The target is a HEPN domain-containing protein.

Target sequence: MEKLLDRKIKIIWDFRGPNAAHVAEHYLKHLKEFVEAEELKHDLSGVEHYSPTHSIAFLVVAEFELKEAREILKPHRGQVYSGEI

Starting nanobody, numbered sequentially along the chain: QVQLVESGGGLVQPGGSLRLSCVASGFSSSQQEKVPMGWFRQAPGKEREGLSLIFPRSGSITSYSDSVKGRFTISRDNAKNTVYLQMNSLKPEDTAVYYCVALDRLESGFYPYWGQGTQVTVSS

Here is the predicted structure of the unmutated complex.
């Protein structure tokens, strides 16, 4: 189905423990530079802070890019993304 | 138990160089090869700032914060369980405690282990 091929996937890296927010922010910086160097496309990226000891970094990729992104970038988890681009 | 020990800090004049070392213990060699390591710093009254990360062996990613690009170089010797930060063209604003970090990959995500820090002071 065309809509399934156009699905967006939020791939996520979790950061735990003290300074989780700072580590997540720095990790995202490296991740974005790597993604650009490898010419991988992504629609959105960011960091979310859930608690003093839990933050994430994320990229939103098209589903057709998911296999390559997962193999190269090694995220911790992924979920279907339905928010704004 | 994982421990990270930084060394190589000290007093240096502006324009000078220092090389920091961080020796990891408590990791197995196969666990170390899967663990990103890097450097952060914290100046008095400021939040901890990420400087660089170096990923395991093959396919490593190294990148730098804008404040240190072109002046600092991270490197890694897996045989010695050691990561290095070569700091060139040092400026007074580089004065800080420098911390080594290792991002242990657990099922629930990355958990950072921190060293005790080493002081770097850049002053005339």

All structures and binding outcomes described here are computed predictions, not measurements.

Round 1 introduces Leu53Ile in the binder's CDR2 and Ser108Arg in its CDR3. The model says the pair weakens the interface, so the starting nanobody remains the working design. Leu53 lies against target His26, Tyr27 and His30 and makes a backbone hydrogen bond to His30, whereas isoleucine keeps only the His26 contact. Arg108 retains the backbone hydrogen bond to target Arg16 but brings two positive charges together. Lost packing, repulsion or both could be responsible.

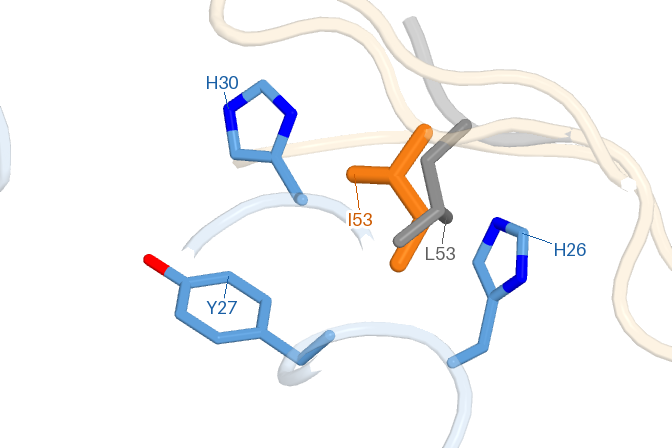
Leu53Ile beside target His26, Tyr27 and His30, with the old side chain gray, the new one orange and target residues blue. Each close-up shows one of several predicted models, with close polar atoms joined by dashes; the discussion ignores those that don't recur across predictions.

Round 2 tests Tyr111Trp in CDR3. In simulations of the complex, this variant is predicted to bind about as favorably as the working design and is not kept. Both rings rest on target Arg16 and Gly17, so the larger one appears to add little.

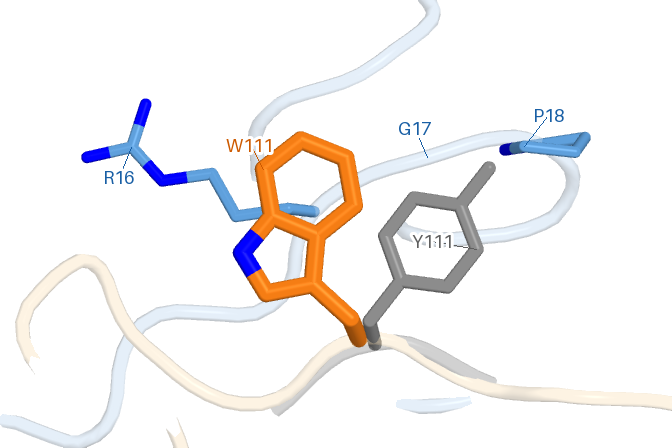
Tyr111Trp beside target Arg16, Gly17 and Pro18.

Round 3 combines Phe110Lys and Pro112Lys in CDR3. Relative to the working design, they make the predicted interaction far weaker and are discarded. Phe110 forms backbone-to-backbone hydrogen bonds with target strand residues Asp14 and Arg16, while its ring sits among target Phe15, Tyr27 and His76. Pro112 touches Val23 on a target helix. The variant cannot be placed reliably, plausibly because these largely nonpolar sites accommodate charge poorly.

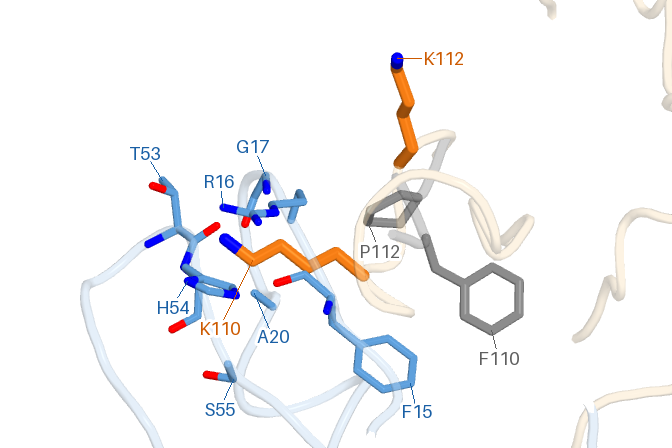
Phe110Lys and Pro112Lys laid onto the earlier pose, near target Phe15, Arg16 and Gly17.

Round 4 makes the single mutation Phe110Val. The nanobody is expected to bind far worse with it, and phenylalanine stays. No dependable complex emerges. Valine is nonpolar but short and branched, which suggests that hydrophobicity without the reach of a ring is insufficient here.

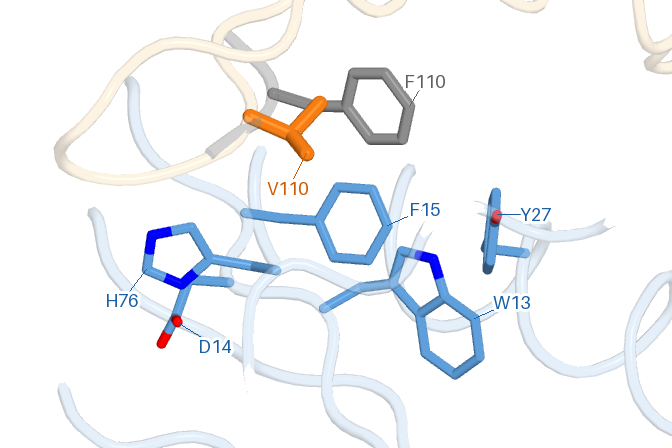
Phe110Val among target Trp13, Asp14, Phe15, Tyr27 and His76.

Round 5 places Ser60Ala in CDR2. According to the model, it strengthens the interface, and it enters the working design. Neither serine nor alanine touches the target consistently, so the contacts do not explain the gain.

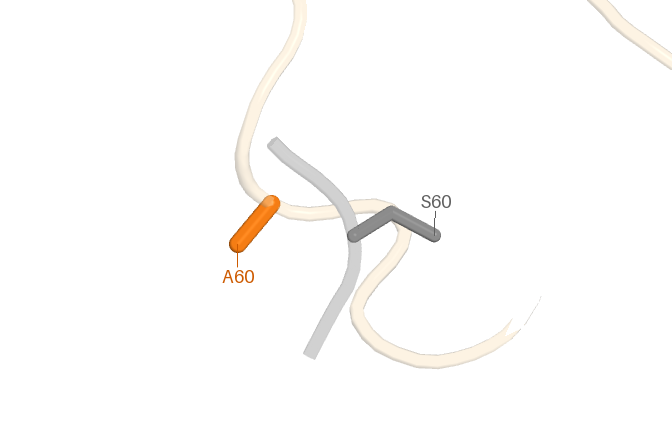
Ser60Ala, with no target residue near enough to be drawn.

Round 6 examines Arg105Lys in CDR3. The variant is predicted to bind less favorably than the working design and is dropped. Arginine hydrogen-bonds to the backbone of target Lys74 and Pro75 and leans on target Lys74 and His76. Lysine keeps only the His76 contact, although binder Ser108 gains packing against target Arg16. Since the charge is unchanged, arginine's broad, hydrogen-bonding guanidinium group is probably what matters.

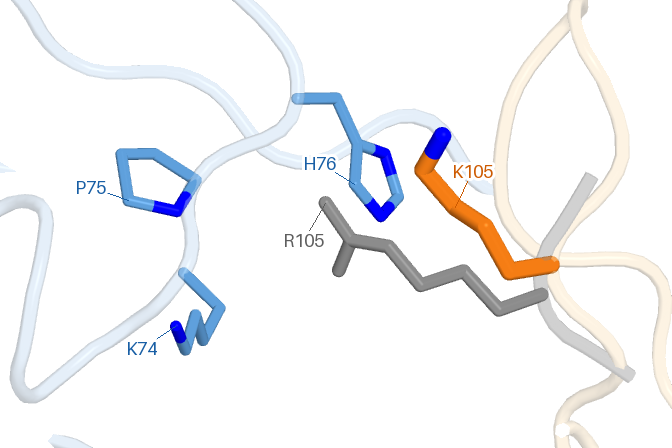
Arg105Lys beside target Lys74, Pro75 and His76.

Round 7 pairs Ile61Thr in CDR2 with Tyr111Arg in CDR3. Compared with the working design, the computed interaction is much weaker, and neither is retained. Beforehand, Ile61 meets target Phe34 and Tyr111 covers target Arg16 and Gly17; afterward, the binder's placement is uncertain. Threonine offers less nonpolar surface and arginine may repel target Arg16, but their effects cannot be separated.

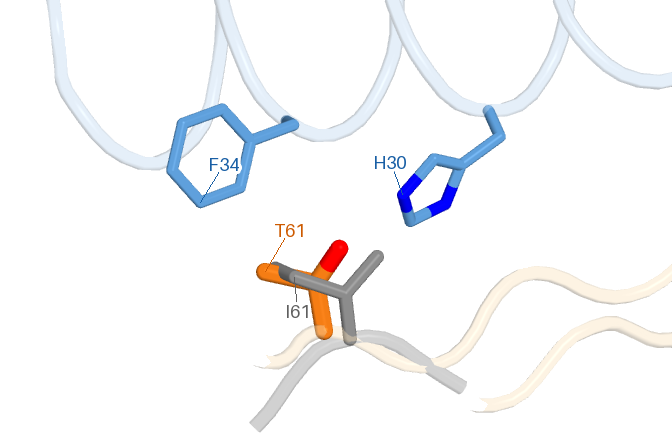
Ile61Thr near target His30 and Phe34.

Round 8 introduces Val35Ile in CDR1 and Gly109Tyr in CDR3. Together they are predicted to make the nanobody bind better, and both join Ser60Ala in the working design. Glycine only grazes target Asp14 and His76, whereas tyrosine lies against target Asp14 and Arg16. Binder Tyr111 also reaches target Pro18, while binder Arg105 loses contact with target His76 and binder Ser108 loses its backbone hydrogen bond to target Arg16. Binder position 35 has no stable contact before or after. Added packing on the target strand is a plausible explanation, but neither mutation is tested alone.

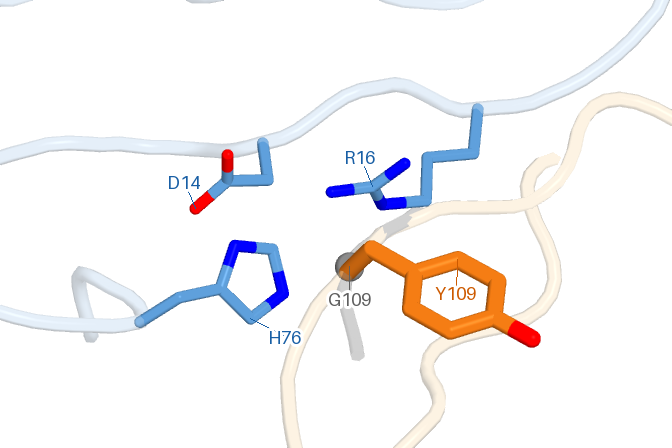
Gly109Tyr beside target Asp14, Arg16 and His76.

Round 9 combines Phe110Lys with Pro112Asp. The model indicates a greatly weakened interface, and the pair is set aside. Both the ring against target Phe15, Tyr27 and His76 and the proline against target Val23 are gone, and no reliable arrangement is found. With lysine at binder position 110, a negative charge at 112 fails much as a positive one does.

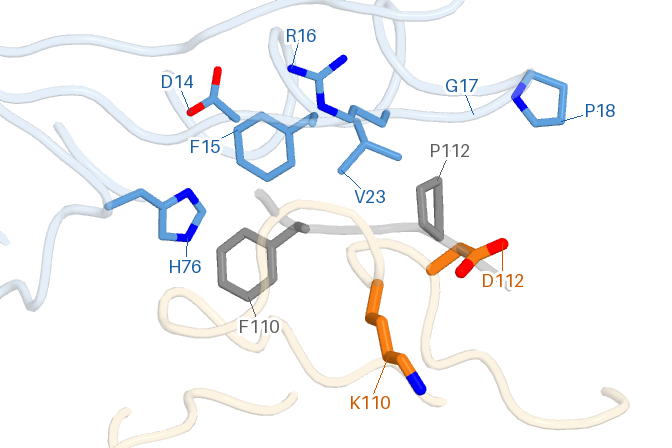
Phe110Lys and Pro112Asp near target Phe15, Arg16, Val23 and His76.

Round 10 tests Tyr109Trp. In simulations, the variant is predicted to bind far less favorably than the working design, so tyrosine stays. Tyrosine's contacts with target Asp14 and Arg16 give way to an unresolved binding geometry. The bulkier indole may not fit this part of the interface.

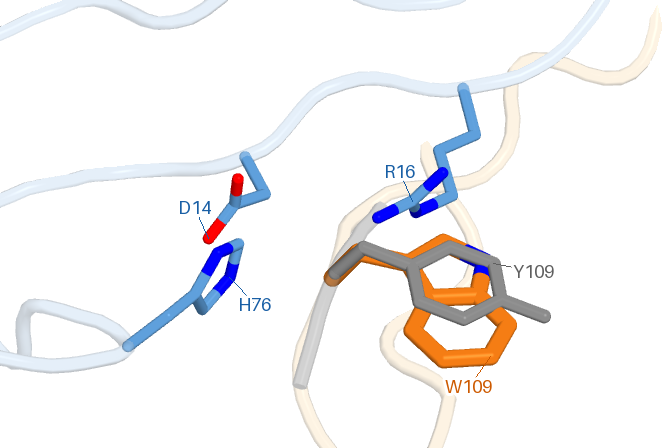
Tyr109Trp beside target Asp14, Arg16 and His76.

Round 11 joins Tyr109Ser and Pro112Ala. Against the working design, they make the modelled interaction far weaker and are rejected. Ser109 still touches target Asp14 and Arg16, and Ala112 exchanges packing on target Val23 for a backbone hydrogen bond with target Arg16. Binder Arg105 loses its packing on target Lys74 and its hydrogen bond to target Pro75, and binder Tyr111 leaves target Pro18. These scattered losses suggest that CDR3 shifts without the tyrosine ring, the rigid proline or both.

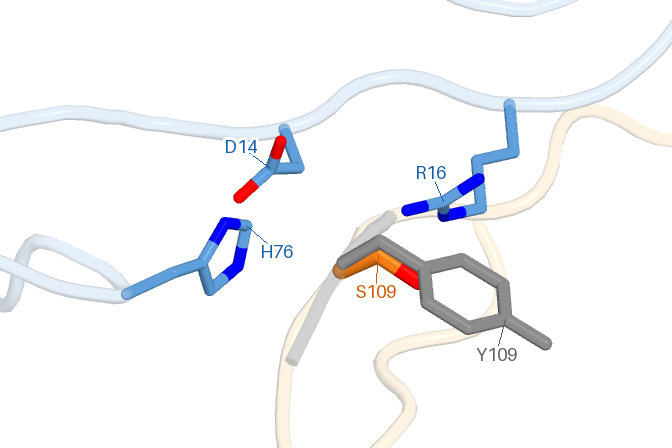
Tyr109Ser beside target Asp14, Arg16 and His76.

Round 12 pairs Tyr109Ser with Phe110Lys. The resulting nanobody is expected to bind much worse and is not carried forward. Adjacent rings that cover the target strand from Asp14 to Arg16 are removed together, which may be why the model finds no trustworthy complex.

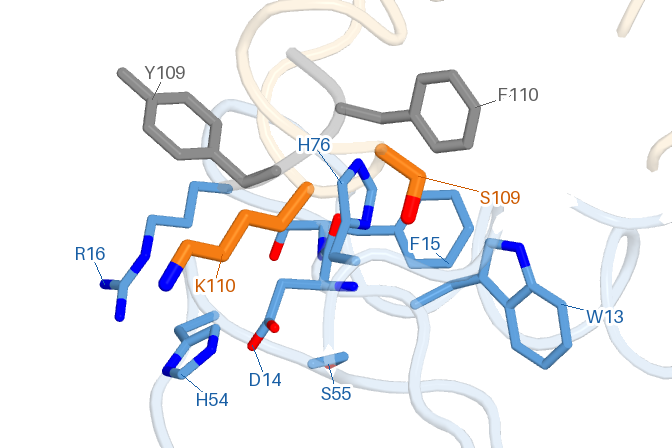
Tyr109Ser and Phe110Lys laid onto the earlier pose, near target Asp14, Phe15, Arg16 and His76.

Round 13 combines Phe110Lys and Tyr111Arg. The model says they sharply weaken the interface, and the working design stands. Positive side chains replace both the ring beside target Phe15 and the ring over target Arg16, Gly17 and Pro18. The new contacts are undetermined, but lost packing and repulsion from target Arg16 could each contribute.

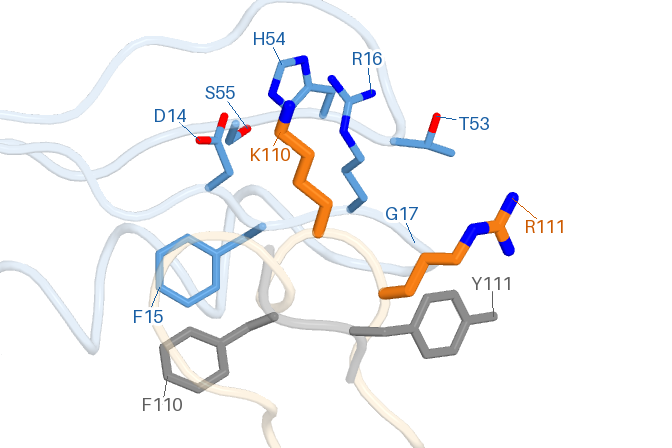
Phe110Lys and Tyr111Arg laid onto the earlier pose, near target Asp14, Phe15, Arg16 and Gly17.

Round 14 tests Phe110Lys alone. The variant is computed to bind far less favorably than the working design and is discarded. The binder again has no settled position, probably because a flexible, charged chain cannot replace a ring among target Phe15, Tyr27 and His76. As this mutation suffices for a large loss, the earlier pairs containing it reveal little about its partners.

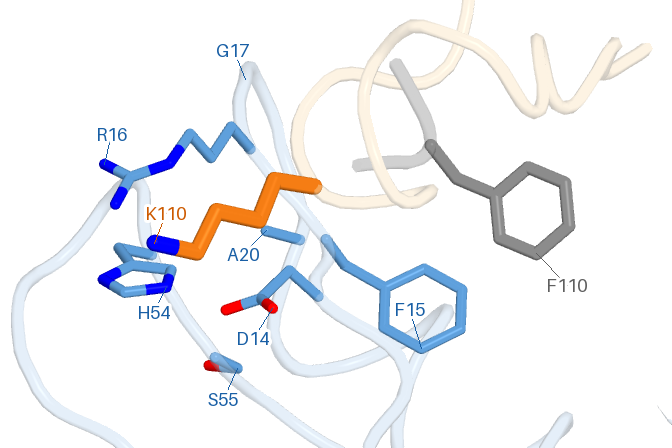
Phe110Lys laid onto the earlier pose, near target Asp14, Phe15 and Arg16.

Round 15 examines Phe110Tyr. Relative to the working design, the predicted interaction is neither clearly stronger nor weaker, and phenylalanine is retained. Tyrosine preserves the backbone hydrogen bonds with target Asp14 and Arg16 and the packing against target Phe15 and His76. Contact with target Tyr27 disappears, while binder Ser63 gains packing on target Glu33. Keeping the six-membered ring appears to preserve most of this position's contribution.

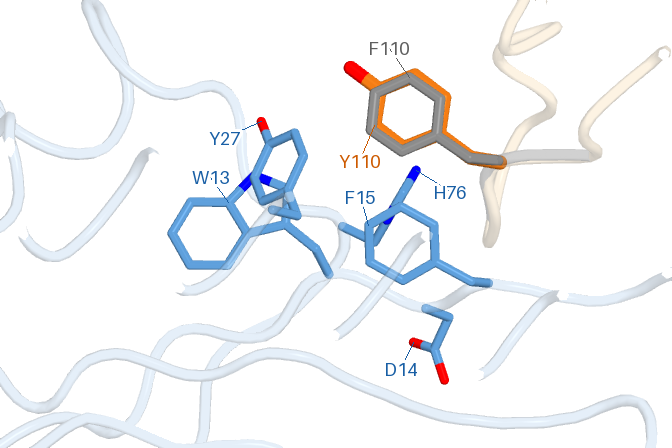
Phe110Tyr among target Trp13, Asp14, Phe15, Tyr27 and His76.

Round 16 introduces Tyr111Phe. The nanobody is expected to bind about the same, so the mutation is not adopted. Phenylalanine covers target Arg16, Gly17 and Pro18 just as tyrosine does, implying that the hydroxyl is dispensable.

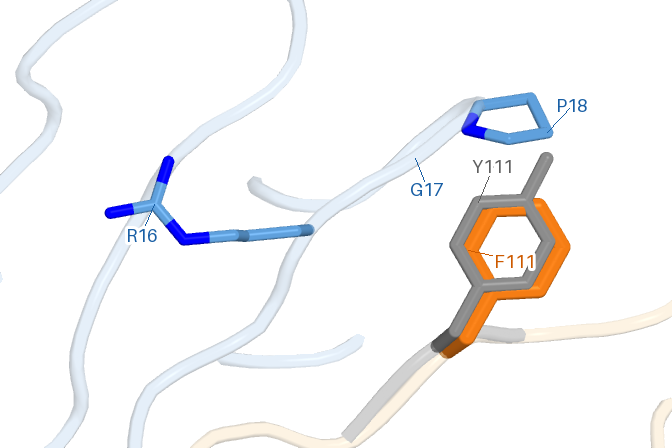
Tyr111Phe beside target Arg16, Gly17 and Pro18.

Round 17 tests Phe110Glu. The model reports a far weaker interface, and the working design is unchanged. No credible binding geometry is obtained. Glutamate would put a negative charge among the target's rings and near its Asp14, but the similar results with lysine and valine point to the missing aromatic ring as the common cause.

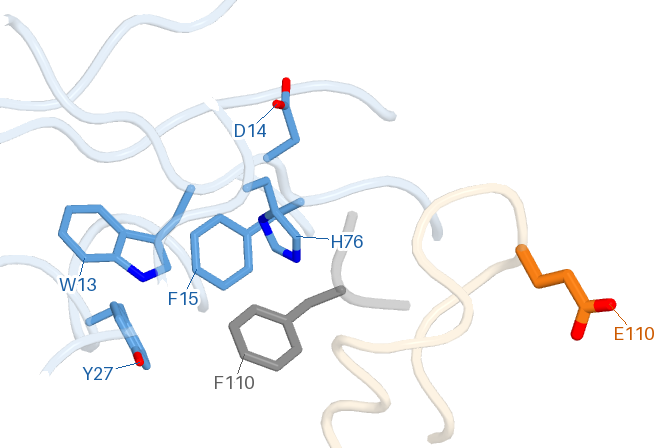
Phe110Glu laid onto the earlier pose, among target Trp13, Asp14, Phe15, Tyr27 and His76.

The best design overall is the one from round 8, carrying Val35Ile, Ser60Ala and Gly109Tyr. It is predicted to bind far better than the starting nanobody, and its interface is modelled with confidence.

Final sequence: QVQLVESGGGLVQPGGSLRLSCVASGFSSSQQEKIPMGWFRQAPGKEREGLSLIFPRSGAITSYSDSVKGRFTISRDNAKNTVYLQMNSLKPEDTAVYYCVALDRLESYFYPYWGQGTQVTVSS

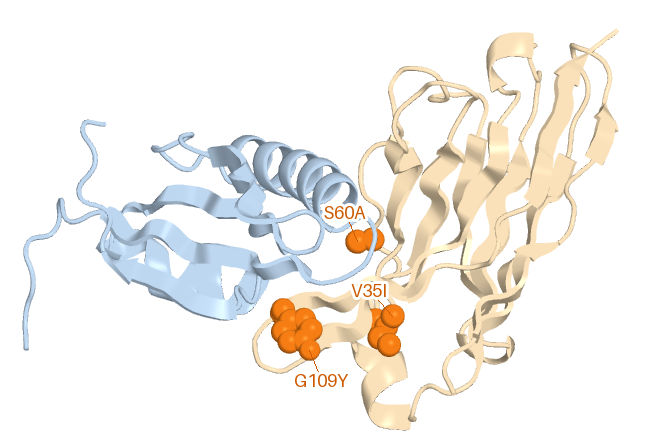
The whole final complex, with the target pale blue, the binder pale orange and side chains that differ from the start as orange spheres.

The predictions favor a binder whose CDR3 pairs its backbone with target Asp14 and Arg16 and covers the nearby surface with aromatic rings. Binder position 110 calls for phenylalanine or tyrosine against target Phe15 and His76. Binder position 111 accepts tyrosine, phenylalanine or tryptophan, whereas 109 strongly prefers tyrosine to tryptophan. Arginine is favored at binder position 105, where it hydrogen-bonds to the backbone of target Lys74 and Pro75, and alanine at binder position 60 helps without a steady contact.

On the target's helical surface, binder Phe40, Leu53, Leu103, Pro112 and Trp114 supply nonpolar packing around target His22, Val23 and His26. Of these binder residues, only Leu53 and Pro112 are varied, and always alongside another mutation, so the case for keeping them is tentative, as it is for Ile35 and Ile61. The clearest binder changes to avoid are a charged or small aliphatic residue at 110, tryptophan at 109 and lysine at 105. With less certainty, the predictions also disfavor new positive charge close to target Arg16.